# A minibinder for a bacterial YaeQ protein

The target was a bacterial protein of the YaeQ family. Its site was a surface built mostly from beta strands, against which a 70-residue helical minibinder laid its first two helices.

Target sequence: MALKAIIHKAALNVSDLDNNLYGDHTLTVARHPSETEERMMVRLLAFALNAPPDNDQGTLEFGKDMWEPDEPALCQRDLTGLTVHEIELGQPEEKRLVRACGRSRRVTVFTYGSTAEAWWASVAEKLSRVRNLRVWMLPPAQVAELGPLADKSMDLQVTVQDGAWFVGQGGKTVEINPVPLFGA

Starting binder: DSDNATPDVREAARRVLERFRGRLIEHLRQAVRERDRRKAEFLASAILVMFPDSDEGRRAVAEAYRELAR

Computed backbone of the complex, before any changes:
Amino acid sequence: MALKAIIHKAALNVSDLDNNLYGDHTLTVARHPSETEERMMVRLLAFALNAPPDNDQGTLEFGKDMWEPDEPALCQRDLTGLTVHEIELGQPEEKRLVRACGRSRRVTVFTYGSTAEAWWASVAEKLSRVRNLRVWMLPPAQVAELGPLADKSMDLQVTVQDGAWFVGQGGKTVEINPVPLFGA
Amino acid sequence: DSDNATPDVREAARRVLERFRGRLIEHLRQAVRERDRRKAEFLASAILVMFPDSDEGRRAVAEAYRELAR
């Protein structure tokens, strides 16, 4: 039987106090049957915090992701088809990251899970001279708190203050303190 | 999950959230002084969604809308 996407609706209200950016987004999110709710929530946060303030260099969109090999979780393409920003989630293999960095102006990885630091250590040497890559680790215990926020219909408050991310819904607030592993 | 954390960790998390709420209220009041209605509306929404049981938050939001109406 062919796998079917699980459809979620998400209203994101974003208040980024660090960058003075405020905006809202209404999204339909397709979750792969093998994608955890935790990963979907990270994907939504990556969208919220990286959506450009204008569309001069294209819009940030959800990619084919887990449906297609070598497809990013999020991708921003300008009008010429150039990938301006590619966002990867989890612990992608070295060759995948090398290809992403070769085809995109910027690449951002949000890594998480108990093996995230070991994963980065295993790929870091080969990527040490790459100048268009940023790698952020999201602490595993904090990411684990995101899963319970997932629902078929979500109304999420996303706030950034002093480098910390706060995700709120229905009186519950999750704090994420991203840790830079690579890049400026 | 906060229920599985030690008492000291839960208390630290509460203090972080209390400071965060206070800073949101400060930014809300500043947006009102600047007559920046759009920013004020985003900050008010953040306060109400993230801290729905806070009397301080509700009062700050109500005052902000009264001031913006003047």

In the starting model, helix 1 reached target residues such as Gln161 and Phe166, while helix 2 ran past the target's Tyr22 and Gln157. Every structure here was computed, and every outcome was a prediction from the modelled interface rather than a measurement. Each variant was made from, and compared with, the best design up to that point, called the parent.

## Facing the target's Gln157 to Thr173

The first variant carried valine in place of the binder's Ala46, a helix 2 residue that rested against the target's Gln157. Predicted affinity decreased sharply. The binder could no longer be placed with confidence, so there were no new contacts to interpret. Valine is bulkier than alanine and less comfortable in a helix, and it may have crowded a close approach.

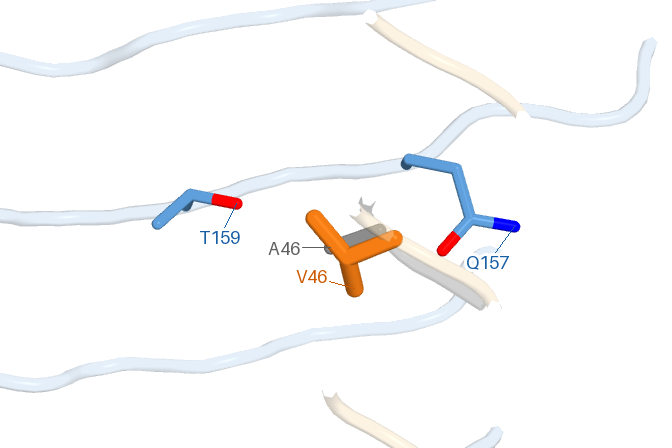
Valine (orange) in place of the binder's Ala46 (gray), with the target's Gln157 and Thr159 in blue. The close-ups each come from a single predicted structure, whose polar contacts are dashed; the description keeps to bonds found in a majority of the models.

On helix 1 came isoleucine in place of Phe20, whose ring lay against the target's Thr159, Gln161 and Phe166. The modelled interface deteriorated. Isoleucine still met Gln161 and Phe166 but not Thr159, and the binder's Met50 lost some packing, although helix 2 gained hydrogen bonds. A side chain that branches next to the backbone may have been the wrong shape for this patch.

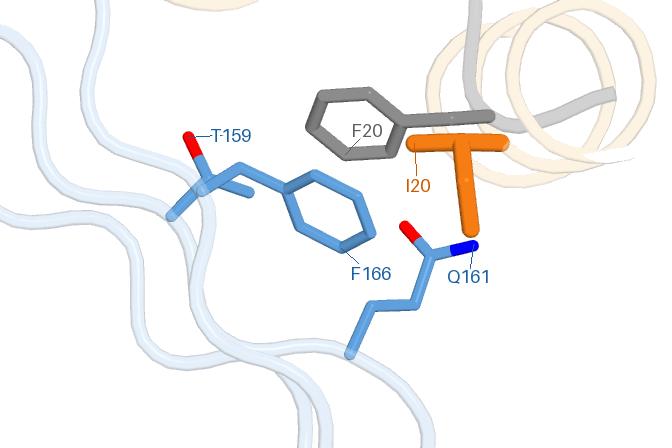
Isoleucine in place of the binder's Phe20, with the target's Thr159, Gln161 and Phe166.

Another variant had serine in place of the binder's Leu17, which leaned from helix 1 onto the target's Thr173. Predicted binding was essentially unchanged, and the parent stayed. Serine made no lasting contact with the target, suggesting that the leucine's packing had contributed little.

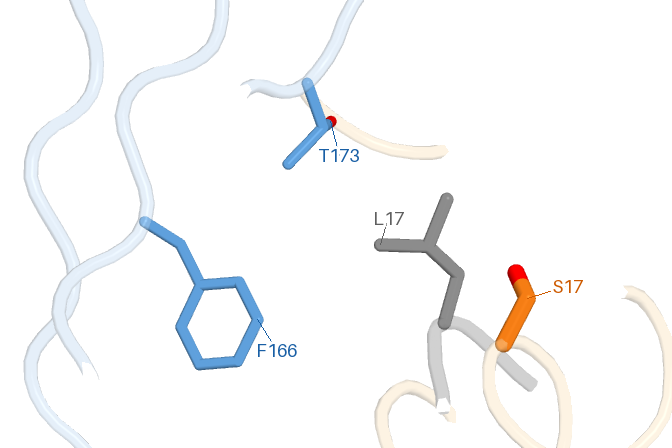
Serine in place of the binder's Leu17, with the target's Phe166 and Thr173.

Further along helix 1 came tyrosine in place of Arg23, which touched the target's Gln161 and formed a salt bridge with its Asp162. This variant ran level with the parent in silico and was not kept. Tyrosine gave up the salt bridge but lay against the target's Gln161 and Leu17, so added packing may have offset the lost charge pair.

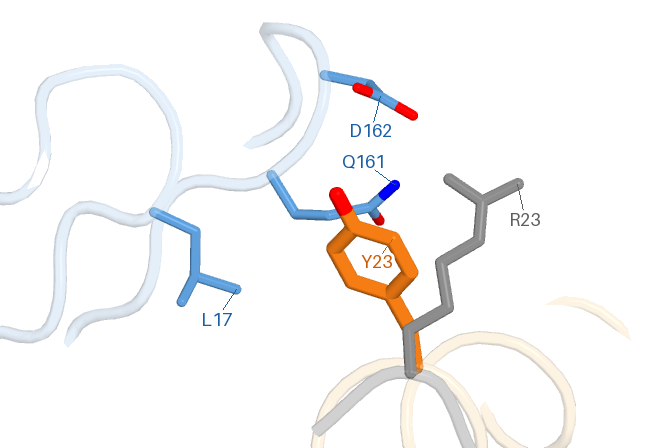
Tyrosine in place of the binder's Arg23, with the target's Leu17, Gln161 and Asp162.

## The flanks of the site

Helix 2 received phenylalanine in place of Lys39, which hydrogen-bonded to the target's Asn20 and lay along its Tyr22. The replacement was predicted to weaken binding greatly. No reliable arrangement of the complex emerged, leaving the cause uncertain. Perhaps a rigid, wide ring could not fit where a flexible chain had.

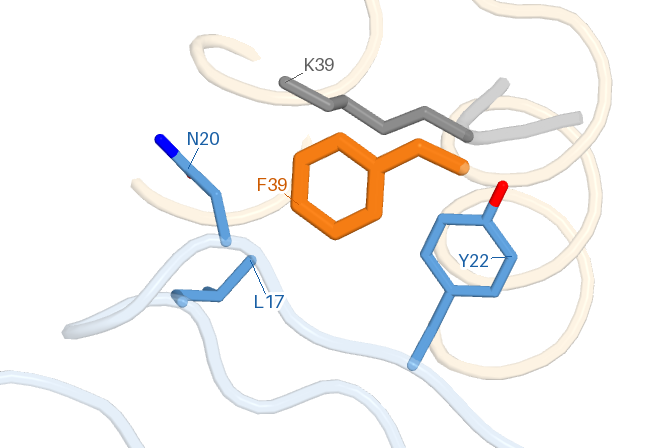
Phenylalanine in place of the binder's Lys39, with the target's Leu17, Asn20 and Tyr22.

The next variant put serine in place of Val16, a helix 1 residue that only grazed the target's Phe166 and Glu175. Predicted affinity increased, and this became the parent. Ser16 formed a hydrogen bond with Glu175. The likely reason was that a hydroxyl offers a carboxylate a partner, which valine's methyl groups cannot.

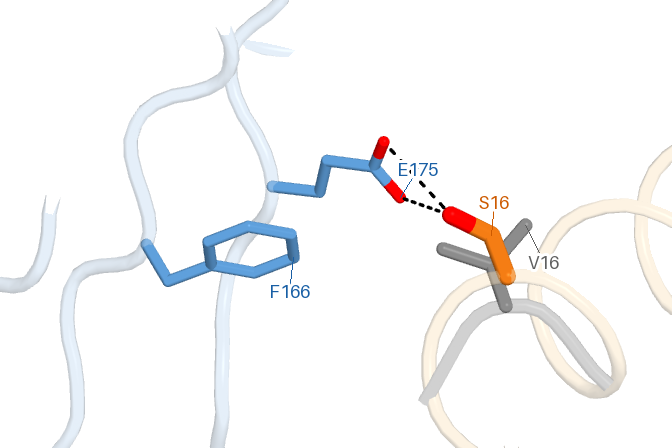
Serine in place of the binder's Val16, with the target's Phe166 and Glu175.

Two replacements then came together on helix 2: leucine in place of Phe42, which covered the target's Asn13, Tyr22 and Gly23, and threonine in place of Ser45, which brushed the target's Asn13 and Gln157. The pair underperformed in silico by a wide margin. Leu42 met the target's Tyr22, Gly23 and Asp24, Thr45 settled against Asn13, and the binder's Ser16 lost its bond to Glu175. A flat ring may suit the open surface over a glycine, or threonine's extra methyl may have shifted the helix, but neither replacement was tested alone.

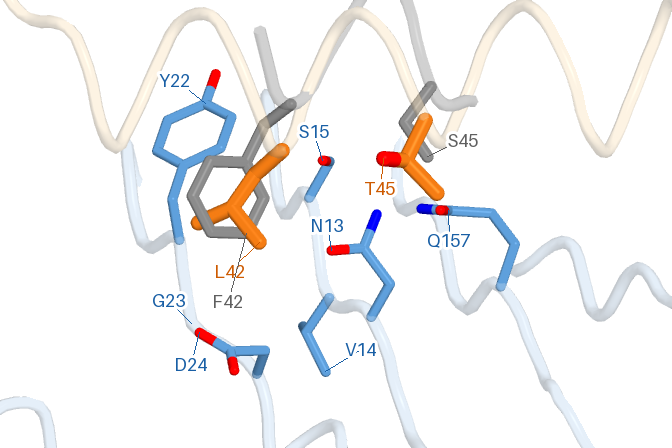
Leucine and threonine in place of the binder's Phe42 and Ser45, with target residues including Asn13, Tyr22, Gly23, Asp24 and Gln157.

## Helix 1 and the surface around the target's Phe166

Position 20 was varied again, with tyrosine in place of the binder's Phe20, still seated on the target's Thr159, Gln161 and Phe166. Predicted binding was weaker. Tyrosine retained those neighbours and added a hydrogen bond to Thr159, while the binder's Leu43 and Ala46 lost packing. Accommodating the hydroxyl may have cost more than its bond returned.

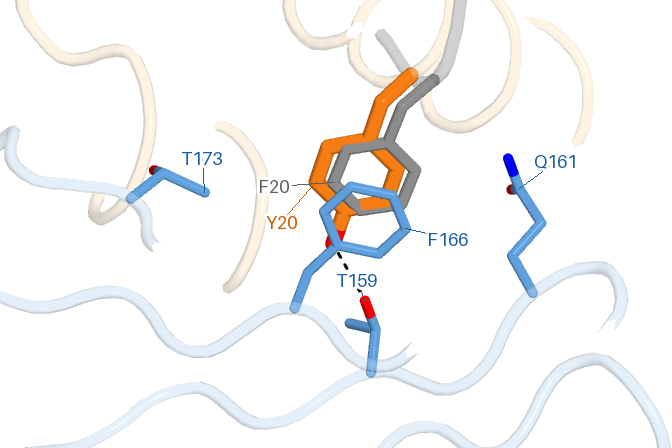
Tyrosine in place of the binder's Phe20, with the target's Thr159, Gln161, Phe166 and Thr173.

One variant combined histidine in place of the binder's Ser16, the partner of the target's Glu175, with leucine in place of Arg38, which hydrogen-bonded from helix 2 to the backbone of the target's Tyr22. The modelled interface deteriorated. His16 still bonded to Glu175 and also packed against it, whereas Leu38 made no consistent contact. Losing the arginine's bond was a plausible cause, though the larger histidine could also have been responsible.

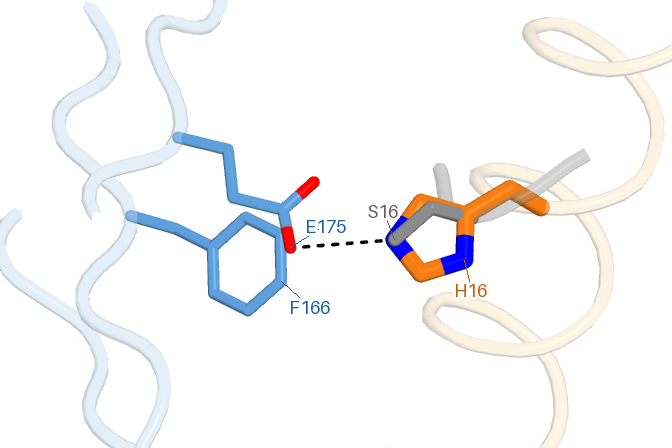
Histidine in place of the binder's Ser16, with the target's Phe166 and Glu175.

Another pair brought valine in place of the binder's Asp1, which had no stable target contact, and leucine in place of its Phe20, over the target's Thr159, Gln161 and Phe166. Predicted affinity increased greatly, and both replacements joined Ser16 in the parent. Leu20 kept the ring's partners, Val1 lightly touched the target's Glu145 and Thr173, and the backbone of the binder's Ser2 bonded to Glu145. Leucine branches further out than isoleucine and may have fitted more easily, while removing aspartate may have eased repulsion from Glu145. The credit could not be divided between them.

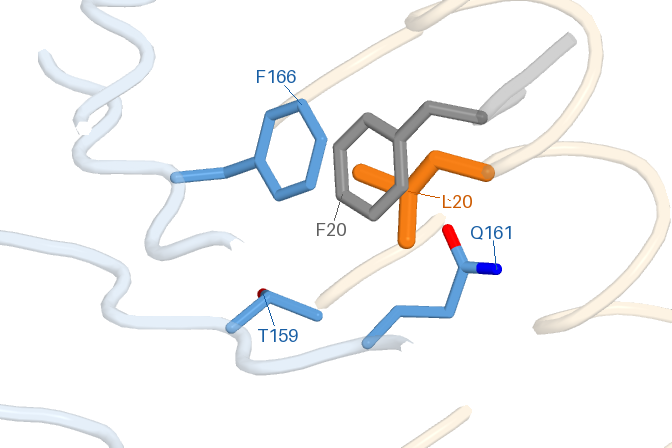
Leucine in place of the binder's Phe20, with the target's Thr159, Gln161 and Phe166.

## Helix 2 and its neighbouring helices

This parent received alanine in place of Val49, which sat late in helix 2 against the target's Gln157. Predicted affinity held steady, and valine was retained. Alanine still reached Gln157, so the extra bulk seemed dispensable.

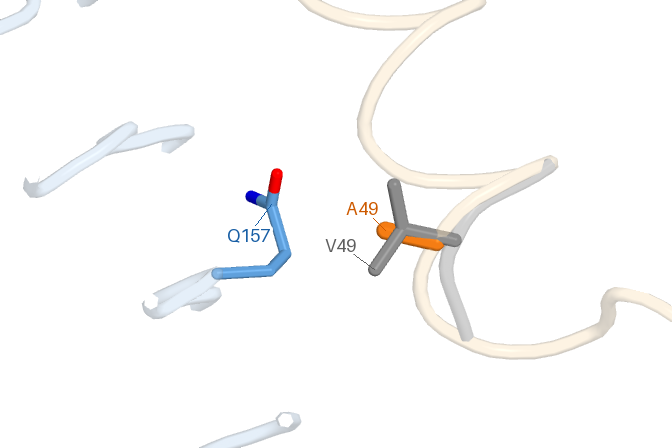
Alanine in place of the binder's Val49, with the target's Gln157.

On helix 1 came isoleucine in place of His27, a neighbour of the target's Leu17. The modelled interface neither improved nor deteriorated appreciably, and the parent stood. Isoleucine made the same contact, which probably required only a surface for the leucine to rest on.

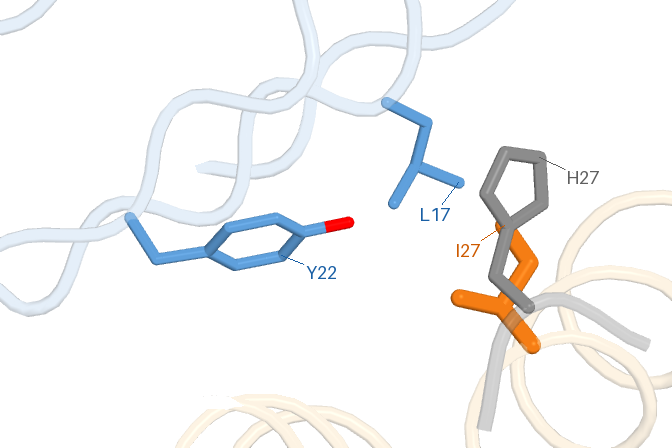
Isoleucine in place of the binder's His27, with the target's Leu17 and Tyr22.

Back on helix 2, a variant had tyrosine in place of Lys39, which still bonded to the target's Asn20 and touched its Tyr22. Predicted binding was far weaker. The new ring met Tyr22 without bonding to Asn20. Nearby, the binder's Arg38 lost its bond to the Tyr22 backbone, pairing with the target's Asp24 instead, and the binder's Leu43 came away from Tyr22. Taken with the phenylalanine result, this suggested that an aromatic ring here disturbed its neighbours.

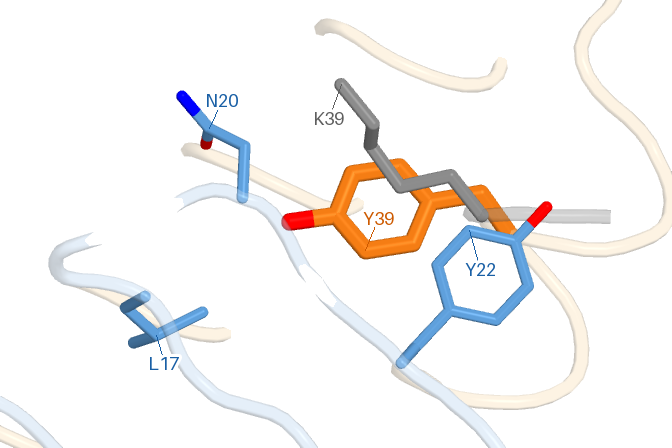
Tyrosine in place of the binder's Lys39, with the target's Leu17, Asn20 and Tyr22.

Helix 3 received glutamate in place of Ala62, which had no regular contact with the target. The variant matched the parent in silico and was set aside. Glutamate found no partner either, as might be expected away from the interface.

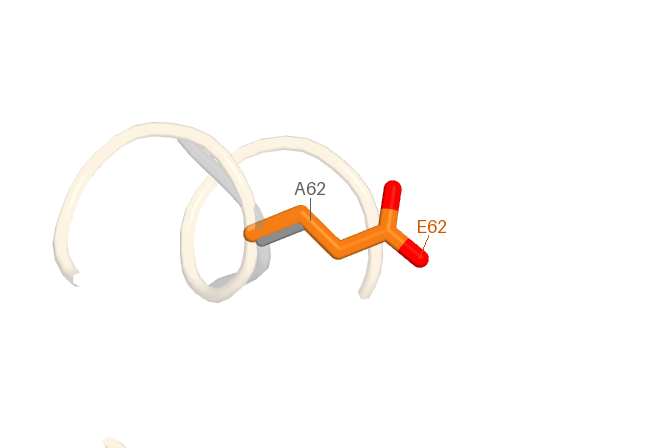
Glutamate in place of the binder's Ala62, with no target residue near enough to draw.

Then came isoleucine in place of the binder's Lys39, beside the target's Asn20 and Tyr22. Predicted binding stayed about the same, and lysine remained. Isoleucine preserved the packing against Tyr22 and dropped the bond to Asn20. That bond therefore appeared optional, pointing to size or shape as the trouble with the aromatic replacements.

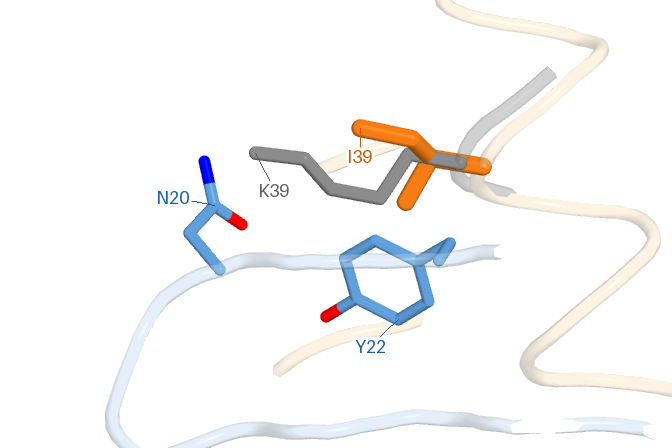
Isoleucine in place of the binder's Lys39, with the target's Asn20 and Tyr22.

Further along helix 2 came histidine in place of Met50, which in this parent lay against the target's Gln157 and Phe166. The replacement was predicted to strengthen binding and was kept. His50 retained those contacts, packed against the target's Thr159, and hydrogen-bonded to its Thr159 and Thr173. The binder's Leu20 ceded its contact with Thr159, while Ser45 gained a bond to the target's Asn13. Histidine probably suited this mixed surface because its ring can pack while its nitrogens pair with hydroxyls.

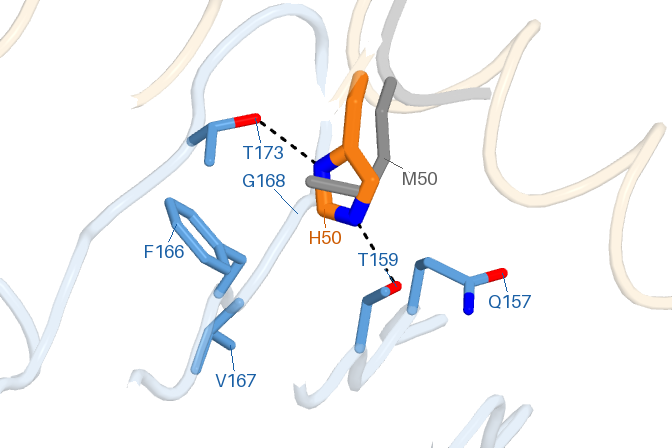
Histidine in place of the binder's Met50, with target residues including Gln157, Thr159, Phe166 and Thr173.

## The whole interface

The best design carried Val1, Ser16, Leu20 and His50. It far outperformed the starting binder in silico, and its interface was modelled with confidence.

Its sequence: VSDNATPDVREAARRSLERLRGRLIEHLRQAVRERDRRKAEFLASAILVHFPDSDEGRRAVAEAYRELAR

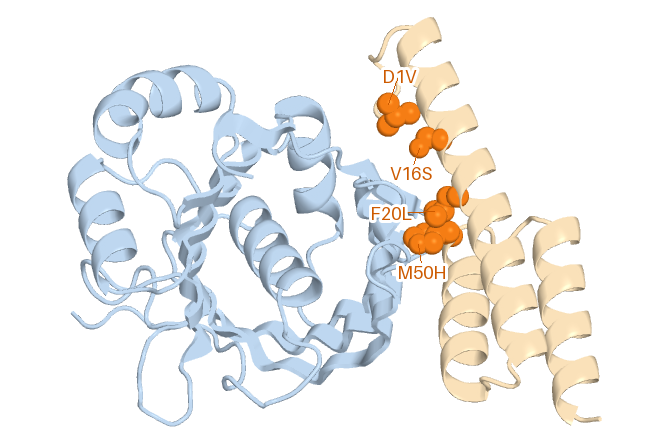
The whole final complex, with the target in pale blue, the binder in pale orange and the side chains that differ from the start as orange spheres.

Around the target's Thr159 and Phe166, the predictions favored nonpolar packing combined with well-placed hydrogen bonds: leucine at binder position 20, histidine at 50, and a small hydroxyl at 16 facing the target's Glu175. Leucine's advantage was seen only together with an uncharged residue at position 1, near the target's Glu145. Along helix 2, they favored a small alanine at 46 against the target's Gln157. They also supported keeping the binder's Arg38, Phe42 and Ser45, though that evidence came from paired replacements.

Binder positions 17, 23, 27, 49 and 62 each tolerated the one alternative tried, and position 39 accepted either lysine or isoleucine against the target's Tyr22. The predictions disfavored aromatic rings at 39, valine at 46, and isoleucine or tyrosine at 20. Overall, they favored side chains that added polar partners while leaving the surrounding packing largely intact.